# Designing a nanobody around a proline loop

A proline sits in a loop of the Lrp/AsnC ligand binding domain-containing protein from Halorussus, offering a small, rigid hydrophobic ring beside two helical stretches. This is the site for a series of nanobody variants, each made from the running best and compared with it. All structures and outcomes here are computed, and none rests on a binding experiment.

The target sequence: MVRAYTAIITGAGASEGVTAALRDVPGVTEAHVVAGDFDVIAEIEAETVRDLQKVVTGGIHALEDVGTTRTYIQMD

The starting nanobody: QLQLVESGGGLVQAGGSMRLSCAASGTIINLVMGWHRQAPGKQRELVAKIDLIGTTPDDSVKGRFTISRDNTKNTVYLQMNSLKVEDTAVYYCAAKRIRSPDEQYWGQGTQVTVSS

The two are predicted to dock like this:
Amino acid sequence: MVRAYTAIITGAGASEGVTAALRDVPGVTEAHVVAGDFDVIAEIEAETVRDLQKVVTGGIHALEDVGTTRTYIQMD
Amino acid sequence: QLQLVESGGGLVQAGGSMRLSCAASGTIINLVMGWHRQAPGKQRELVAKIDLIGTTPDDSVKGRFTISRDNTKNTVYLQMNSLKVEDTAVYYCAAKRIRSPDEQYWGQGTQVTVSS
Repeated sequence: MVRAYTAIITGAGASEGVTAALRDVPGVTEAHVVAGDFDVIAEIEAETVRDLQKVVTGGIHALEDVGTTRTYIQMD
Repeated sequence: QLQLVESGGGLVQAGGSMRLSCAASGTIINLVMGWHRQAPGKQRELVAKIDLIGTTPDDSVKGRFTISRDNTKNTVYLQMNSLKVEDTAVYYCAAKRIRSPDEQYWGQGTQVTVSS
């Protein structure tokens, strides 16, 4: 299992809606509205790094109001 | 409401091939899509499923049937090769959300008849 965290900038006022939609994306295990430079953080799990890419580029980016994302793969 | 429409069924000789299509009325990329079949007098059974990450054919069709999809066309396919008479059934397309496993959308079904 590989775990990663994706920080997401959403459209204005969209952070709660994006967070709810993220919970229906295959591979997303948690999603939370956050304060700071990003609006939402998602925790994702998959068997491989290639599968994590499918979650981010396919699943997460298919959602409305998802802008810039940055993904951090857990190393420990 | 998501609508699913199957097509591509019909009569085929044993050993032959056939491709089924399932057109969805909305976005499928984050759904679990699948094909099920029901032969006369038998229970409906899963044939194969696909989600964002991968595919899972049932053991009974592994190596002969391949599920795939085109997310830009909101369409799921079932390629059936090396068909046997026992593959004769009505084939149904199904879709569900991961967080709502009890809510499953079904198509009307398409008949596949394999003759010897």

Residues are numbered sequentially along each chain, without an antibody numbering scheme. The starting binder touches the target through Ile29 and Asn30 in CDR1, Leu52 and Ile53 in CDR2, and Ile98 and Arg99 in CDR3. Each of these binding loops meets the target's proline, Pro26. All substitutions are in the binder.

## L52H, R97Y and R99H

The first design combines L52H, R97Y and R99H. Leu52 rests against the target's Pro26, Lys54 and Gly58, while Arg97 in CDR3 only grazes target Asp24. Arg99 lies along target Arg23 and Asp24 and hydrogen bonds to the Arg23 backbone.

The result is a large predicted loss, with no reliable bound arrangement. Rigid rings may fit poorly where more flexible chains lay, but no single substitution can be blamed.

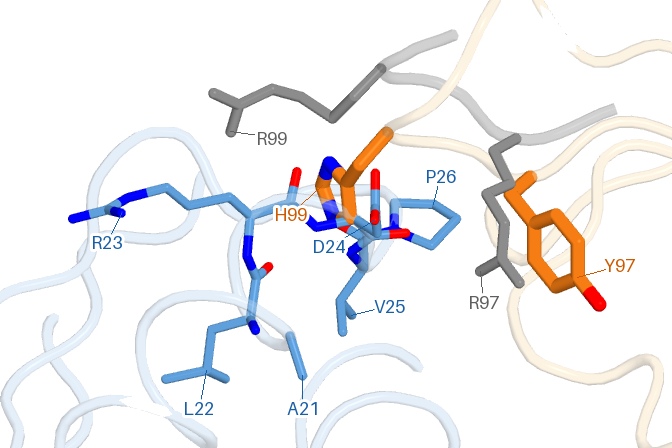
R99H and R97Y laid onto the earlier pose, with old side chains in gray, new ones in orange and target residues, including Arg23, Asp24 and Pro26, in blue. Each close-up shows one of several predicted models, with close polar atoms joined by dashes; the discussion ignores those that don't recur across predictions.

## L52F

L52F puts an aromatic ring in place of the leucine that touches target Pro26, Lys54 and Gly58.

Predicted binding is greatly reduced, and the nanobody's placement becomes uncertain. Both residues are hydrophobic, which suggests that size and shape matter in this space between the target's loop and helix.

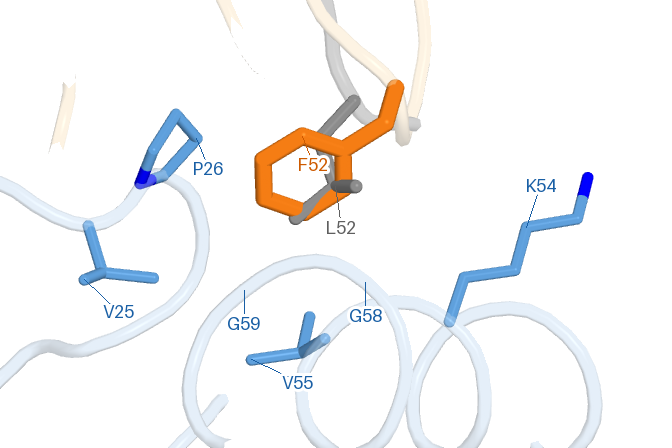
L52F beside target Pro26, Lys54 and Gly58.

## N30W

In CDR1, Asn30 sits against target Val25 and Pro26 and hydrogen bonds to the backbone of target Gly59. N30W exchanges its small amide for an indole.

This is computed to be highly unfavorable, and no dependable complex emerges. Tryptophan probably cannot reproduce asparagine's close polar approach to the backbone.

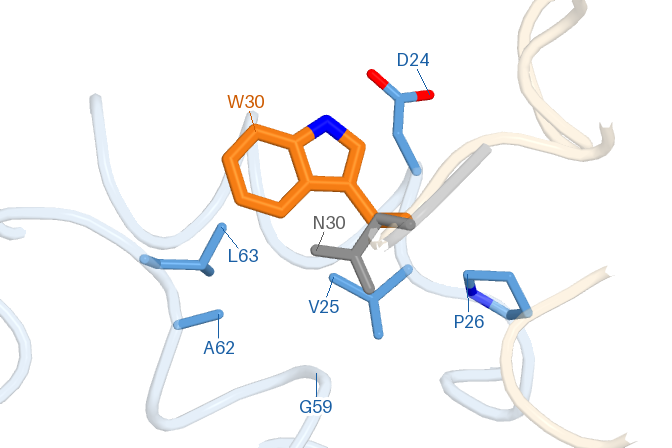
N30W with target Val25, Pro26 and Gly59.

## N30Y

N30Y replaces the same asparagine, between target Pro26 and Gly59, with a ring carrying a hydroxyl.

The predicted loss is again large, and the new contacts cannot be trusted. Tyrosine can form hydrogen bonds, but its hydroxyl likely extends too far to stand in for the amide.

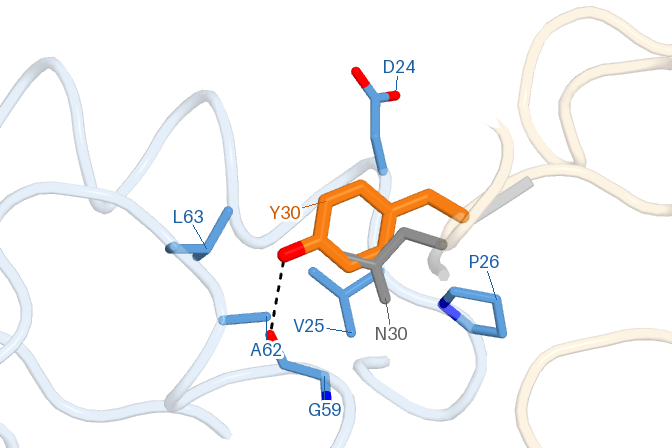
N30Y near target Pro26, Gly59 and Leu63.

## I53M

Ile53 in CDR2 leans on Asp51 and Val55 of a target helix, and its backbone hydrogen bonds to target Lys54. I53M makes the side chain longer and unbranched.

Predicted binding is sharply reduced, leaving no clear docking position. Isoleucine branches next to the backbone and has few comfortable conformations, so it may supply a firm shape that methionine lacks.

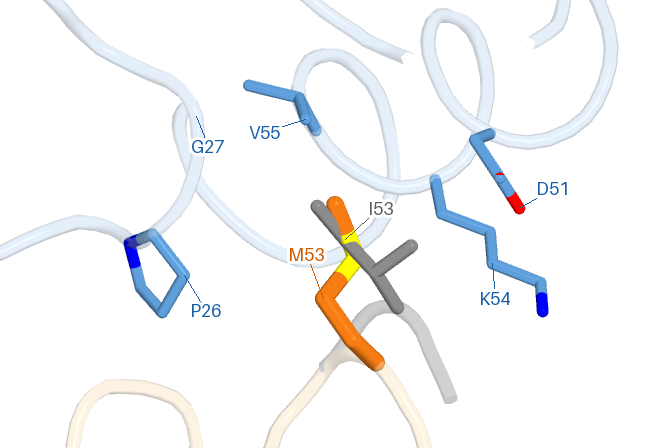
I53M alongside target Asp51, Lys54 and Val55.

## N30T, L52F and I98Y

N30T, L52F and I98Y alter one residue in each binding loop. Asn30, Leu52 and Ile98 all touch target Pro26, and Asn30 also bonds to the target's Gly59 backbone.

The combination is computed to be strongly unfavorable, with no well-defined complex. L52F does comparable damage alone and could be explanation enough, so little can be said about the threonine or tyrosine.

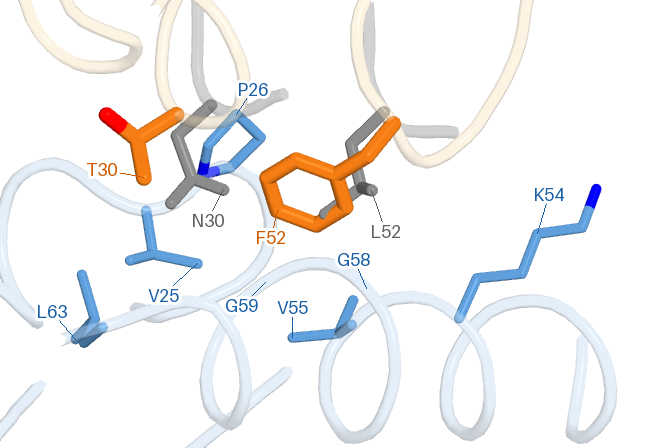
L52F and N30T around target Pro26, Gly58 and Gly59.

## R99K

R99K keeps the positive charge at the CDR3 position that contacts target Arg23 and Asp24, but shortens the side chain.

A large predicted loss follows, and the binding geometry is unresolved. Charge alone appears insufficient: arginine's reach and its flat guanidinium group, which donates hydrogen bonds in several directions, may both matter.

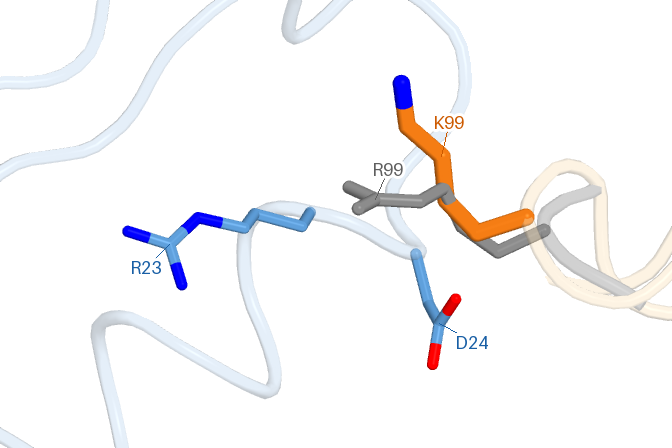
R99K next to target Arg23 and Asp24.

## I29V, L52R and I53V

I29V trims the isoleucine touching target Gly58 and Ala62, and I53V trims the one touching target Asp51 and Val55. L52R adds a charge where leucine meets target Pro26.

Predicted binding is much reduced, and the nanobody cannot be placed with confidence. Lost hydrophobic contact and a partly buried charge are both plausible causes. The starting design remains the running best.

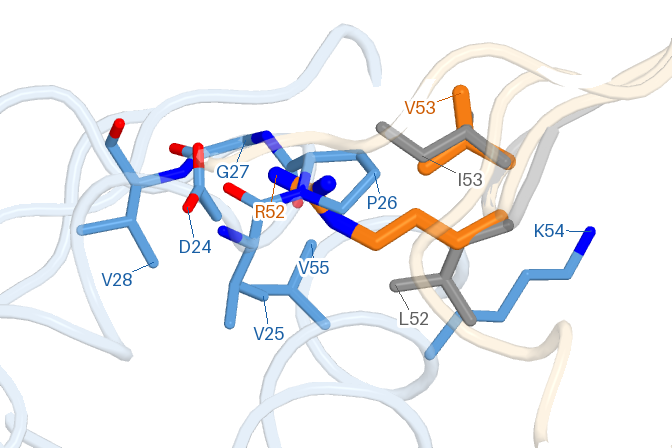
I53V and L52R laid onto the earlier pose, near target Pro26, Lys54 and Val55.

## R97L

Arg97 makes only glancing contact with target Asp24. R97L replaces it with a shorter, uncharged side chain.

This brings a large predicted gain, and the design becomes the running best. Leu97 settles against target Asp24, and the binder's own Asp51 now touches target Pro26. Meanwhile, Ile53 loses contact with target Val55, and Arg99 stops packing against target Asp24.

An arginine near an aspartate looks attractive, but this one forms no salt bridge with it. A compact leucine probably fits the surface better and lets neighboring residues adjust.

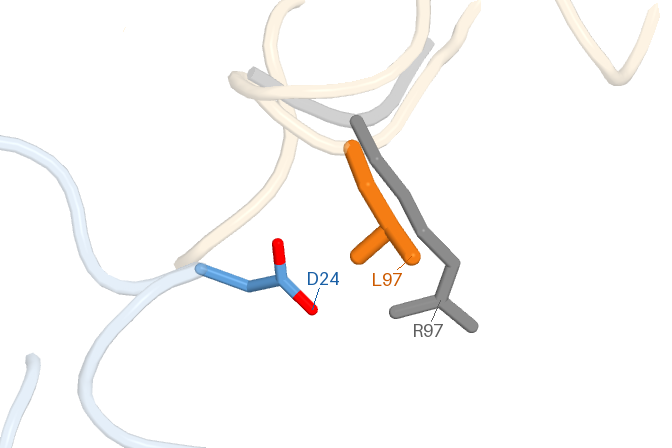
R97L beside target Asp24.

## I98W

With Leu97 carried forward, Ile98 rests on target Asp24 and Pro26. I98W gives this CDR3 position a much larger ring system.

Predicted binding is reduced. Trp98 touches target Val25 and Pro26 but leaves Asp24, and binder Asp51 loses the proline. Leu52 gains contact with target Gly58, and the Ile53 backbone bonds to target Lys54, as in the starting design. The indole may be nudging the nanobody back toward that earlier seating.

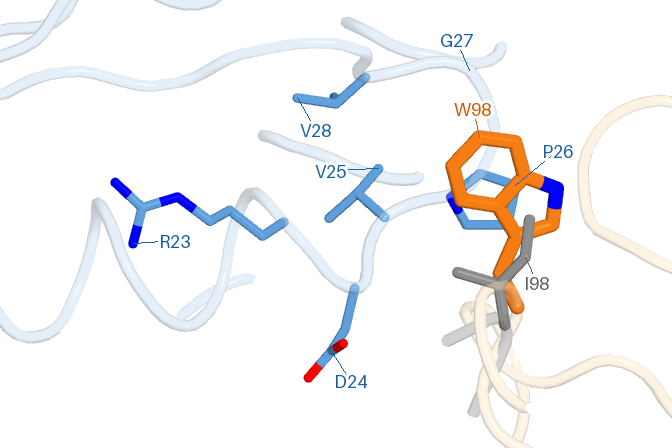
I98W along target Asp24, Val25 and Pro26.

## L52R

In the running best, Leu52 contacts target Pro26 and Lys54. L52R now appears on its own.

It is computed to be very unfavorable, and no credible bound structure results. Arginine likely suffers from placing a charge against the nonpolar proline and near a positively charged lysine.

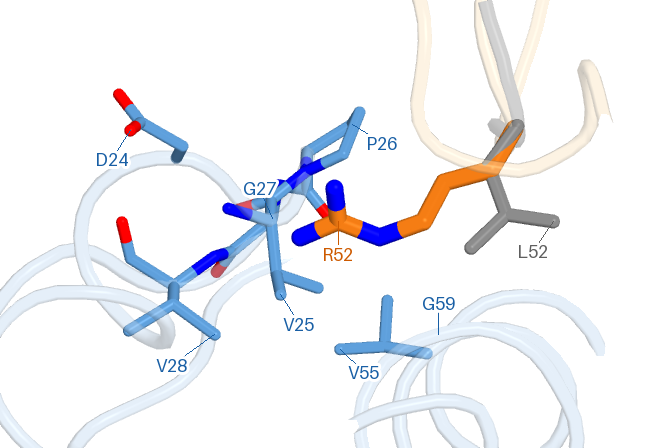
L52R laid onto the earlier pose, with target Val25, Pro26 and Val55.

## L52K

L52K puts a slimmer positive side chain in place of the leucine lying against target Pro26 and Lys54.

Here too the predicted loss is large and the placement unreliable. Together with phenylalanine and arginine, lysine points to a need for a residue that is both compact and nonpolar.

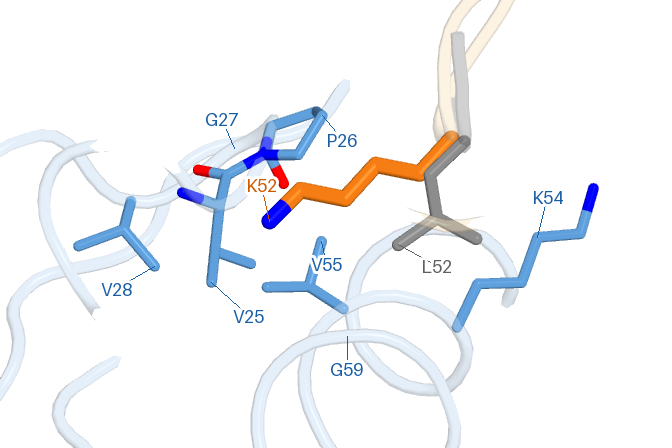
L52K laid onto the earlier pose, among target Pro26, Lys54 and Val55.

## N30L

Asn30 now nestles against target Val25, Pro26 and Gly59, still bonding to the Gly59 backbone. N30L roughly preserves its shape while removing its polar atoms.

Predicted binding falls steeply, with no trustworthy interface to inspect. Because leucine is much closer to asparagine in size than the aromatics are, this strengthens the inference that the hydrogen bond matters.

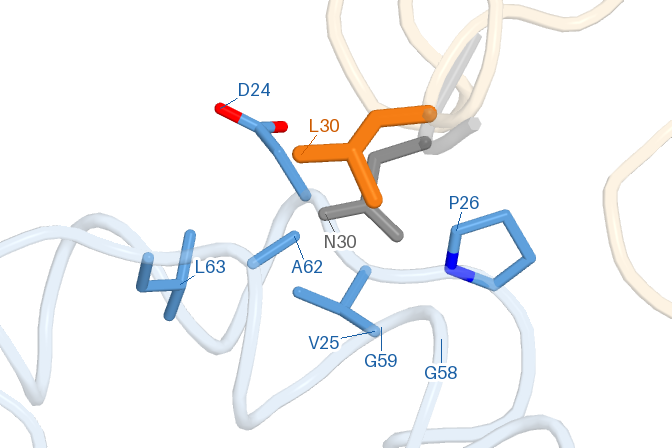
N30L with target Val25, Pro26 and Gly59.

## I98K

I98K replaces the isoleucine on target Asp24 and Pro26 with a flexible chain ending in a charged amine.

The substitution is computed to be favorable and joins R97L in the running best. Lys98 lies against target Asp24 and Val25 and hydrogen bonds to the backbones of target Arg23, Val25 and Val28. Arg99 regains its packing against target Asp24 and forms a salt bridge with it, while Ile53 reaches target Pro26.

The target's backbone seems to curl into a cluster of carbonyl oxygens here. Lysine's amine can donate hydrogen bonds into such a cluster, whereas isoleucine has no side-chain donor and tryptophan's is fixed in a bulky ring.

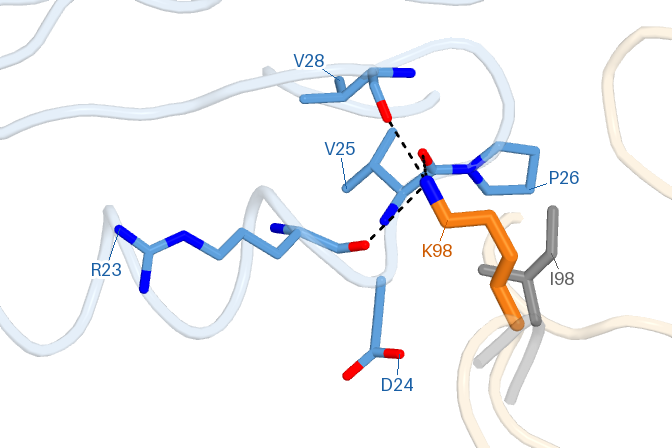
I98K with target Arg23, Val25 and Val28.

## I29S, I53R and R99S

This design makes the substitutions I29S, I53R and R99S. Beforehand, Ile29 touches target Gly58, Ile53 touches target Pro26 and Asp51, and Arg99 holds the salt bridge to target Asp24.

Together they produce a large predicted loss and leave the complex poorly defined. Serine cannot keep the salt bridge, and both isoleucines give way to polar residues, so several causes may contribute.

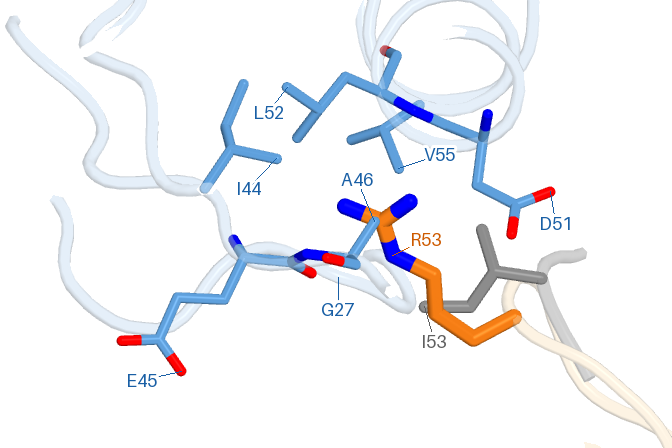
I53R laid onto the earlier pose, near target Glu45, Asp51 and Val55.

## I53Y

I53Y introduces a phenol ring where isoleucine spans target Pro26 and Asp51.

Predicted binding is severely reduced, and the nanobody finds no convincing position. As with methionine, a longer side chain without isoleucine's branching appears to fit this spot poorly.

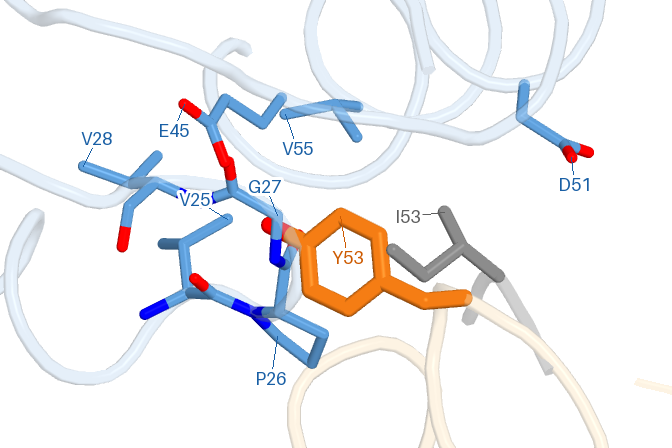
I53Y laid onto the earlier pose, beside target Pro26, Glu45 and Asp51.

## G54S, P57I and E103Y

G54S and P57I in CDR2 accompany E103Y in CDR3. None of the original residues is in steady contact with the target.

Predicted binding is improved, and all three are carried forward. The new residues make no lasting target contact either, although Ile53 regains target Val55. Replacing glycine and proline can alter a loop's shape, but the contacts do not establish the cause or which substitution is responsible.

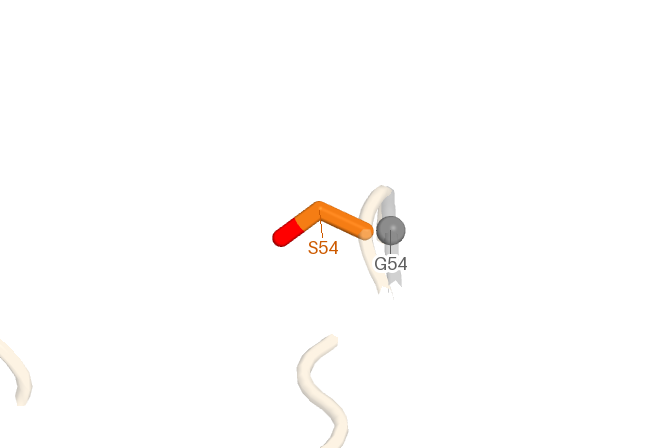
G54S, with no target residue close enough to be drawn.

## G54S, P57I, R97L, I98K and E103Y together

The best design overall carries these five substitutions. It shows a large predicted gain over the start, and its interface is modelled with confidence.

Its sequence: QLQLVESGGGLVQAGGSMRLSCAASGTIINLVMGWHRQAPGKQRELVAKIDLISTTIDDSVKGRFTISRDNTKNTVYLQMNSLKVEDTAVYYCAAKLKRSPDYQYWGQGTQVTVSS

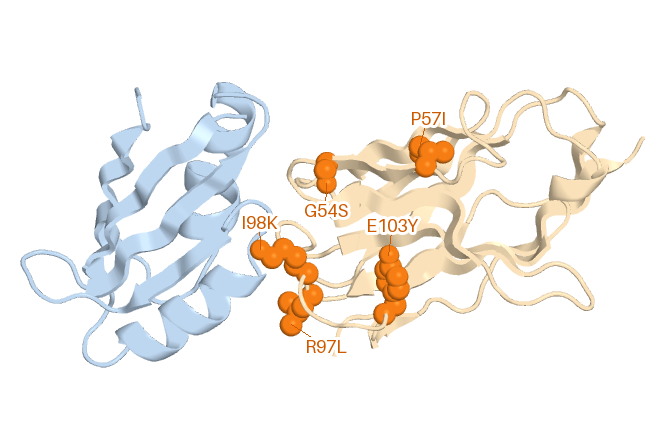
The whole final complex, with the target in pale blue, the binder in pale orange and side chains that differ from the start as orange spheres.

## What this target wants from a binder

The predictions favor compact, branched hydrophobic residues around target Pro26 and the neighboring helix, namely Leu52 and Ile53. They disfavor phenylalanine or a positive charge at binder position 52, and methionine or tyrosine at 53. In CDR1 they favor Asn30, whose small amide reaches the target's Gly59 backbone, over aromatics or leucine. Ile29 covers target Gly58, though it is never varied alone.

In CDR3, the predictions favor a distinct chemistry at each contact: leucine at 97 against target Asp24, lysine at 98 for the backbone of target Arg23, Val25 and Val28, and arginine at 99 to pair with target Asp24. They argue against tryptophan at 98 and even lysine at 99. On this surface, a positive charge is expected to help where the side chain has the length and shape to reach specific oxygen partners.